# A nanobody against a Williamsoniiplasma DUF1904 protein

The target is a DUF1904 domain-containing protein from Williamsoniiplasma.

Target sequence: MPTITISGIERKRMEDLYQEIDHISEMVNVHPTKLIFLFANDEVFSIEKTIYIQVEWKQRTDKEEIFAKYLKEFFKDDGDTVSVFFTDVNDKLFVNGRRMK

Starting nanobody, numbered sequentially along the chain: QVQLVETGGGLVQAGGSLRLSCAASGNFFFALTLGWYRQAPGKQRELVAAIDFNGNIKYADSVQGRFTISRDNAKNAVYLQMNSLTPEDTAVYFCNANKGSIFSKGSRGQYWGQGTQVTVSS

Predicted starting complex, target first:
Amino acid sequence: MPTITISGIERKRMEDLYQEIDHISEMVNVHPTKLIFLFANDEVFSIEKTIYIQVEWKQRTDKEEIFAKYLKEFFKDDGDTVSVFFTDVNDKLFVNGRRMK
Amino acid sequence: QVQLVETGGGLVQAGGSLRLSCAASGNFFFALTLGWYRQAPGKQRELVAAIDFNGNIKYADSVQGRFTISRDNAKNAVYLQMNSLTPEDTAVYFCNANKGSIFSKGSRGQYWGQGTQVTVSS
Repeated sequence: MPTITISGIERKRMEDLYQEIDHISEMVNVHPTKLIFLFANDEVFSIEKTIYIQVEWKQRTDKEEIFAKYLKEFFKDDGDTVSVFFTDVNDKLFVNGRRMK
Repeated sequence: QVQLVETGGGLVQAGGSLRLSCAASGNFFFALTLGWYRQAPGKQRELVAAIDFNGNIKYADSVQGRFTISRDNAKNAVYLQMNSLTPEDTAVYFCNANKGSIFSKGSRGQYWGQGTQVTVSS
């Protein structure tokens, strides 16, 4: 289950991104029901206004560049910098008490 | 919202070539699947060629080997090189952009140009 966590945006902008879930699903080759978007509802303290995005998923190296570019274009007017960090999940993910492989 | 404008249509003799161009608006062109469709009078609109955001390409059997689709993300453009034209290629050609893959037949997020006429004479 890919998880996209976004800090430094307004709630409305997360809602706007979620409207693109089917497009994102095709772009990253993940069924829409497996995508989780987390609105961090936090304040980002940085000299440049930074939108910080963490993507946690099973390795999808071939999708990282297109997705990072997409998120940058989507949020380019919401801050000075759009930072996207990809983290590969390990074998310690459990969903409803079952280990996911 | 993507606006698409086709150019390059016209009258050409059988055996000739034409190159169609489609200019797209917007900053998300790189993340779209682009395609060319055509519609002859009295017929249903049919896929001619498509190219997705990963570079995968699909052609209709009737044009395989004669037509070449390509895209230029820096110019927000998609092209159709049409060689060895026959009168059966006469149609209005439409540029299409959509948010699916070339293997996905969704109607979601589809954008269409107004079309350009291609006429191939004997």

All structures, and all gains and losses in binding, are computational estimates rather than measurements.

## The helical surface from target E20 to F74

The first design carries the mutations L32F and K99Y. Binder L32, in CDR1, only grazes target H23, while K99, in CDR3, lies against that histidine and forms a salt bridge with target E20. The design ranks far lower than the starting nanobody, which remains the running best. No reliable binding pose emerges. Tyrosine cannot replace the lysine's charge, a plausible cause, though the added bulk at position 32 may also matter.

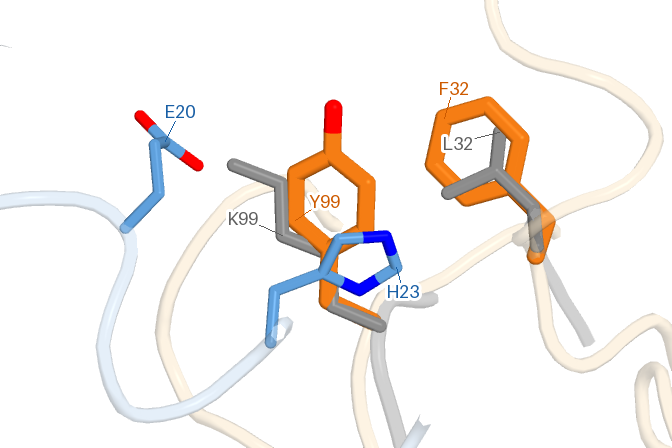
K99Y and L32F beside target E20 and H23, with old side chains in gray, new ones in orange and target residues in blue. In every panel, a dashed line is a polar contact in that particular model; the text follows the consensus of the predictions, so the two can differ.

The next design pairs F28R with F53L. Binder F28, in CDR1, rests against target Y70, E73 and F74, and F53, in CDR2, covers target E26, M27 and I66. This design is predicted to bind much more weakly than the start, and it cannot be placed on the target with confidence. Putting a charge among aromatic rings while shrinking a second hydrophobic contact probably costs too much packing.

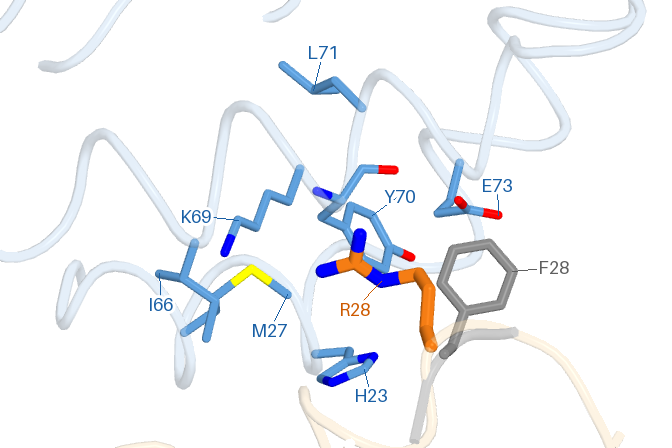
F28R, laid onto the earlier design's pose, with target residues including K69, Y70 and E73.

F53W enlarges the ring that meets target E26, M27 and I66, and G109E changes a CDR3 glycine with no lasting target contact. Together they are expected to enhance affinity, and both are carried forward in the new running best. W53 covers the same residues, perhaps more fully. E109 makes no steady contact either, but elsewhere in CDR3, S101 gains a backbone hydrogen bond and R108 a salt bridge, both with target E26. The benefit could come from the larger ring, a repositioned loop or both.

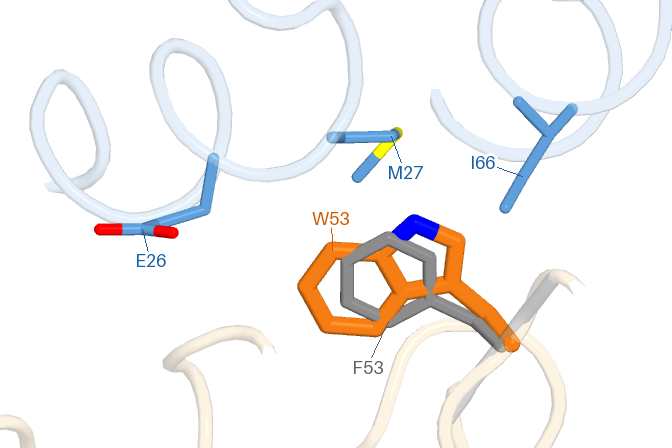
F53W with target E26, M27 and I66.

## CDR1 and the base of CDR3

F30R and K99V come next. Binder F30 sits against target I66, K69 and Y70, and K99 pairs with target E20 alongside H23. The calculation strongly disfavors this design relative to the running best and finds no dependable pose. Arginine is probably a poor match for the nonpolar surface under F30, and valine has neither the reach nor the charge for a salt bridge.

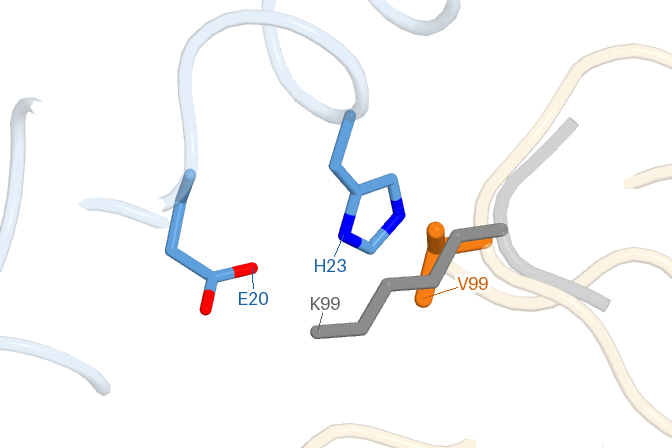
K99V, laid onto the earlier design's pose, near target E20 and H23.

Another design combines A31Q with K99N. Binder A31 makes a backbone hydrogen bond to target H23, the residue that K99 leans on as it reaches target E20. Predicted binding is far worse, and the model settles on no convincing complex. Asparagine is polar but short and neutral, so it would give up the charge pair. Glutamine could also crowd a spot where the binder's backbone comes close to the target.

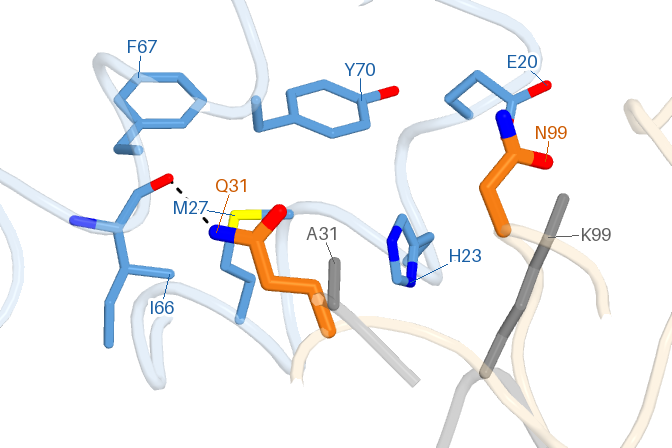
A31Q and K99N with target residues including E20, H23, M27 and Y70.

F28G and F30L replace the CDR1 rings that together span target I66, K69, Y70, E73 and F74. The pair is expected to reduce affinity sharply. With no trustworthy pose to inspect, the likely explanation is lost hydrophobic surface: glycine removes one side chain entirely, and leucine offers less than the flat ring it replaces.

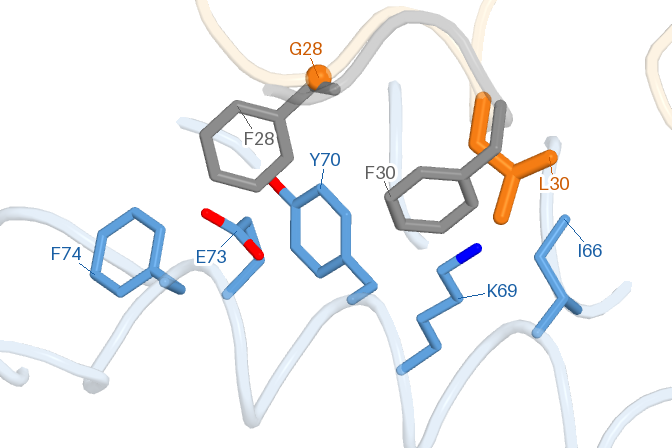
F30L and F28G, laid onto the earlier design's pose, with target I66, K69, Y70, E73 and F74.

## Around target D22 and E26

G106R and R108T move an arginine along CDR3. Binder G106 has no stable contact with the target, whereas R108 lies against target E26 and forms a salt bridge with it. The design is predicted to bind more tightly and becomes the running best, adding both mutations to F53W and G109E. R106 forms salt bridges with target D22 and E26, donates a hydrogen bond to target S25 and rests on target P32. T108 still touches E26, without the charge pairing. Position 106 appears to be the better place from which to reach this acidic patch, although neither mutation is tested alone.

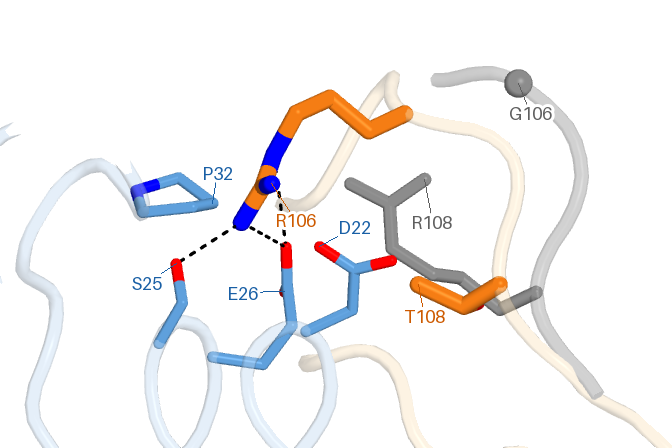
G106R and R108T with target D22, S25, E26 and P32.

W53F restores the original ring over target E26, M27 and I66, while I102V trims a CDR3 residue that has no steady partner. This design ranks lower than the running best. F53 reaches the same residues as tryptophan, but binder T108 loses its contact with target E26. The result fits a preference for the larger ring, though I102V could be altering the shape of CDR3.

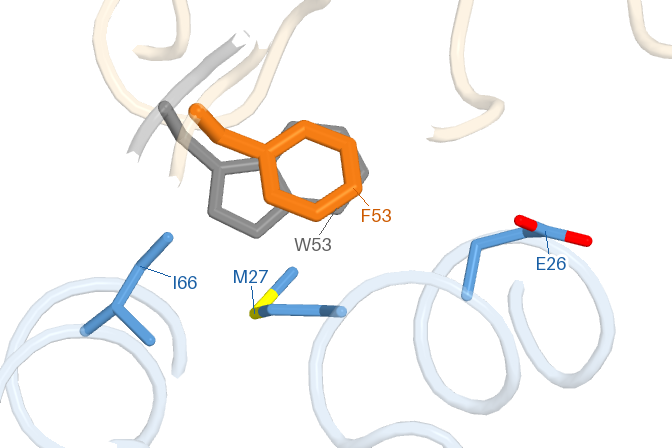
W53F with target E26, M27 and I66.

## The neighborhoods of target E73 and E26

The next mutations are N27R in CDR1 and G100D in CDR3. In the running best, N27 touches target E73 and hydrogen bonds to it, and G100 just brushes target E26. The calculation disfavors the pair by a wide margin. R27 gains a salt bridge with E73 and a hydrogen bond to its backbone, but also comes up against the positive target K76. D100 puts a negative charge beside E26, and the contacts of binder R106 with target S25 and of T108 with E26 disappear. Repulsion at either site may outweigh the new salt bridge.

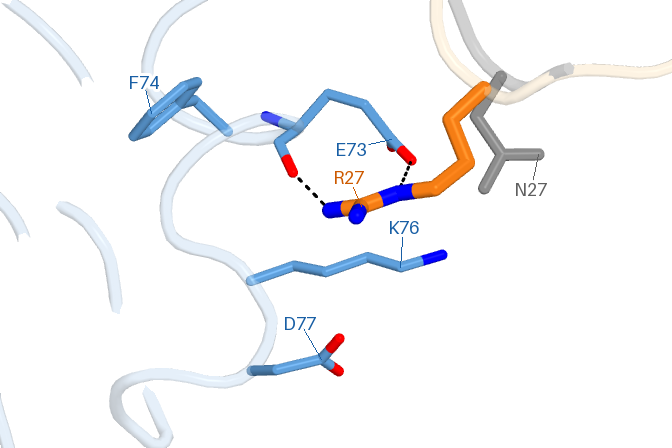
N27R with target E73, F74, K76 and D77.

F28W and K99R each keep the chemical class of the old residue: the aromatic on target Y70, E73 and F74, and the cation at target E20 and H23. The design is predicted to bind far worse, and no well-defined complex is found. At least one of these sites seems to depend on exact size and shape, so the apparent preference for tryptophan at position 53 need not transfer elsewhere.

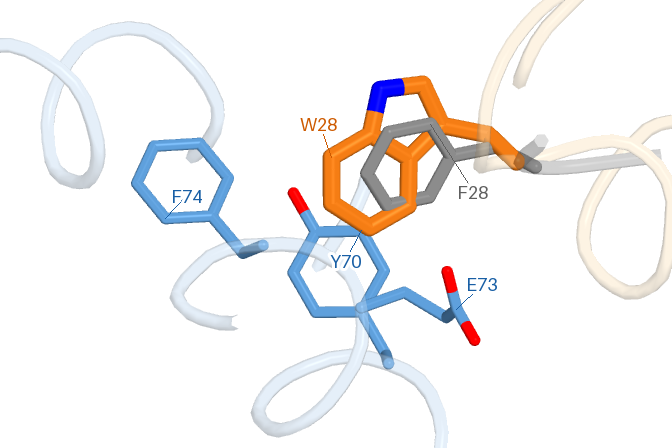
F28W with target Y70, E73 and F74.

F30M is combined with S101R. In the running best, F30 contacts target I66, K69, Y70 and E73, and S101 hydrogen bonds to target E26 through both backbone and side chain. A large drop in affinity is expected. R101 keeps the backbone bond, forms a salt bridge with E26 and hydrogen bonds to target N29. However, M30 no longer reaches I66 or K69, and binder N27 lets go of E73. The new polar contacts apparently cannot make up for a loosened CDR1.

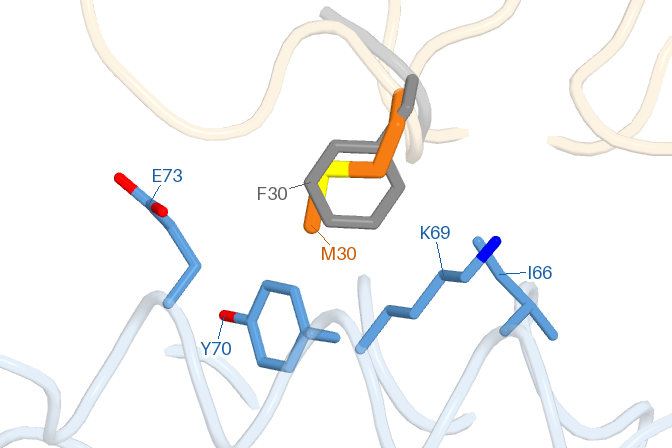
F30M with target I66, K69, Y70 and E73.

S104N and R106Y both lie in CDR3. Binder S104 hydrogen bonds to target E26, and R106 engages target D22, S25, E26 and P32. The design is predicted to bind more weakly than the running best. Y106 spreads over target S25, E26, V30, H31 and P32, and both it and binder K105 make backbone hydrogen bonds to E26. Binder S107 now touches D22, but N104 only skims target E26 and N29, and T108 loses its contact. Broad packing seems an incomplete substitute for the lost salt bridges and serine hydrogen bond.

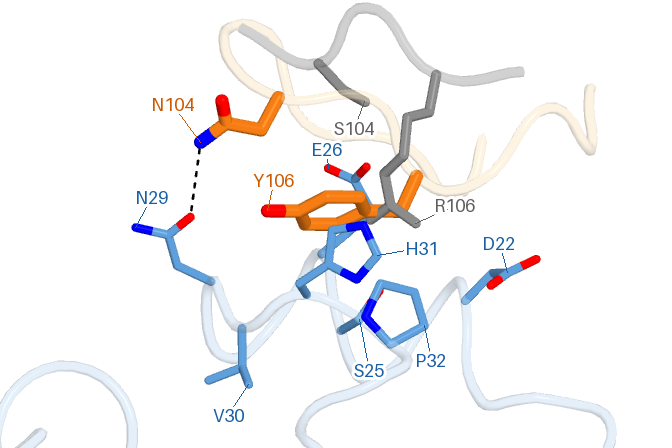
R106Y and S104N, with the old binder laid onto the new pose, near target residues including D22, E26, N29 and P32.

## The contacts of CDR1 and CDR2

N27L removes the binder amide that bonds to target E73, and A31G removes the methyl group from the residue whose backbone bonds to target H23. This design ranks far below the running best, and its placement on the target is uncertain. Leucine's side chain cannot hydrogen bond, and glycine may make CDR1 too flexible to hold its rings in place.

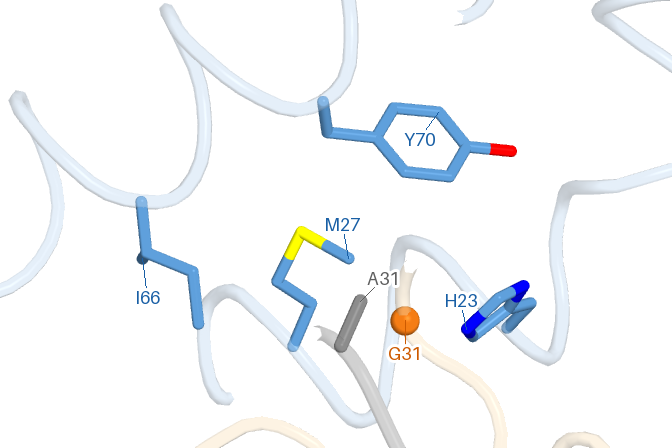
A31G with target H23, M27, I66 and Y70.

L32I and N54L change binder residues that make only glancing contact, L32 with target H23 and N54, in CDR2, with target K63. The design is strongly disfavored by the calculation and yields no credible pose. The old contacts do not explain so large an effect; one or both residues may help shape their loops.

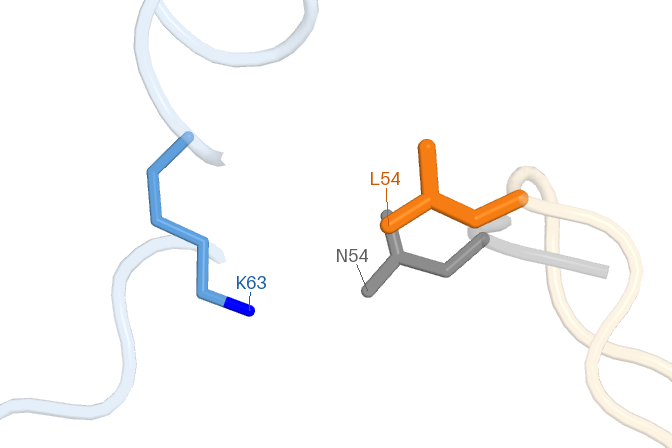
N54L, laid onto the earlier design's pose, near target K63.

N27V and F30L alter the binder's hydrogen bond partner for target E73 and its ring over target I66, K69, Y70 and E73. They are expected to reduce affinity greatly. V27 has no lasting contact, and L30 retains only K69. Binder A31 now touches target M27, while T108 leaves target E26. As with methionine, a hydrophobic side chain without a ring seems to cover the site of F30 poorly, though the lost hydrogen bond may share the blame.

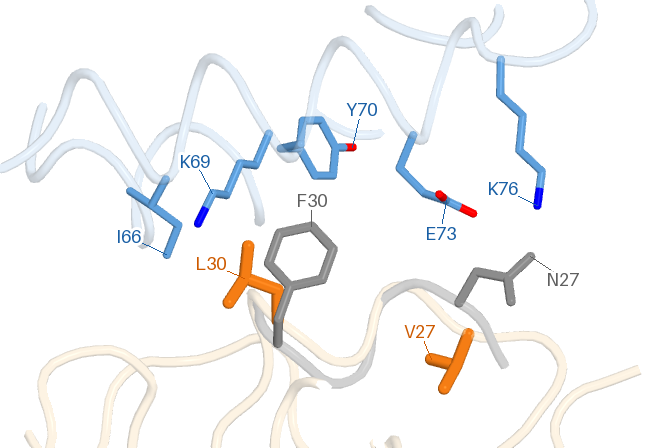
F30L and N27V with target I66, K69, Y70, E73 and K76.

## Aromatic contacts and the CDR3 loop

W53F is now paired with S101G. Binder W53 covers target E26, M27 and I66, and S101 holds E26 by its backbone and hydroxyl. The design is predicted to bind much more weakly than the running best. F53 keeps the same partners, while G101 keeps only the backbone bond. The drop exceeds that for W53F with I102V, which suggests that serine contributes through its hydroxyl or by restraining the loop.

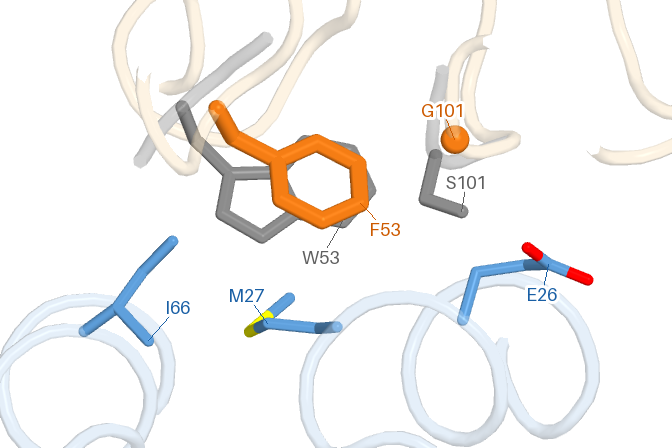
W53F and S101G with target E26, M27 and I66.

F28I and R106S replace the binder's ring on target Y70, E73 and F74 and its arginine at target D22, S25, E26 and P32. The design ranks far lower than the running best. I28 reaches only Y70, S106 has no steady partner, and T108 loses touch with E26. Both replacements are probably too small for their sites, and serine also lacks the charge that suits the acidic patch.

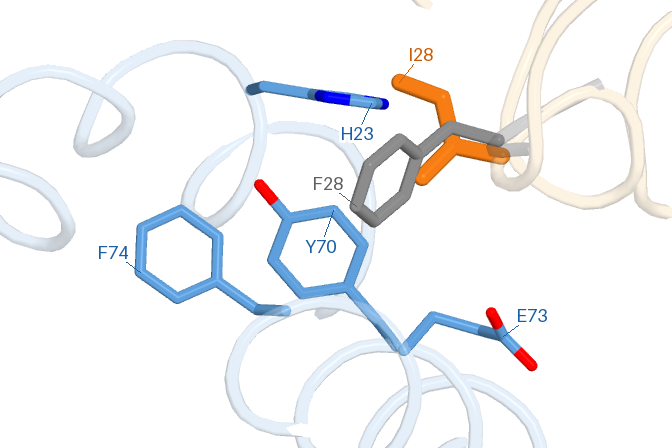
F28I with target H23, Y70, E73 and F74.

## The whole interface

The best design overall carries F53W, G106R, R108T and G109E. It is predicted to bind far better than the starting nanobody, and its interface is modelled with confidence.

Final sequence: QVQLVETGGGLVQAGGSLRLSCAASGNFFFALTLGWYRQAPGKQRELVAAIDWNGNIKYADSVQGRFTISRDNAKNAVYLQMNSLTPEDTAVYFCNANKGSIFSKRSTEQYWGQGTQVTVSS

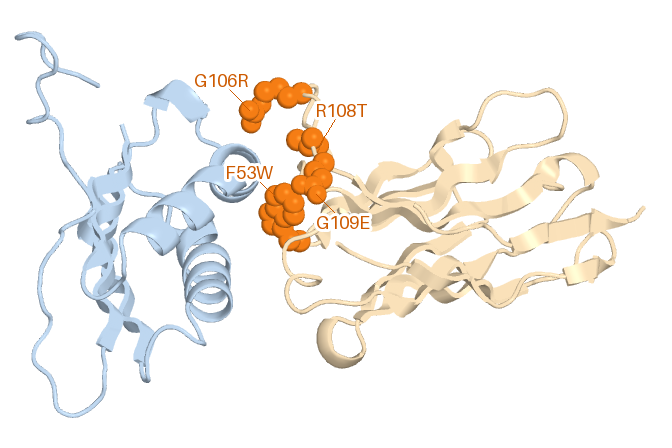
The final complex, with the target in pale blue, the binder in pale orange and side chains that differ from the start as orange spheres.

The predictions favor a binder that lays aromatic rings on the target's helices: phenylalanine at 28 against target Y70, E73 and F74, phenylalanine at 30 against target I66, K69 and Y70, and tryptophan at 53 over target E26, M27 and I66. Beside these rings, binder N27 supplies an amide for target E73, and the small A31 presents its backbone to target H23.

On the acidic part of the target, they favor well-placed positive charges and small hydrogen bond donors. Binder K99 pairs with target E20, R106 spans target D22 and E26, and S101 and S104 offer their hydroxyls to E26.

Because the mutations come in pairs, each single-position preference is an inference. Still, every design that changes binder F28, F30 or K99 ranks far lower, even when the substitution is conservative. The predictions also argue against aliphatic residues at 27, a neutral residue in place of R106, like charges next to target E26 or K76, and treating lightly contacting binder residues such as L32 and N54 as free to change.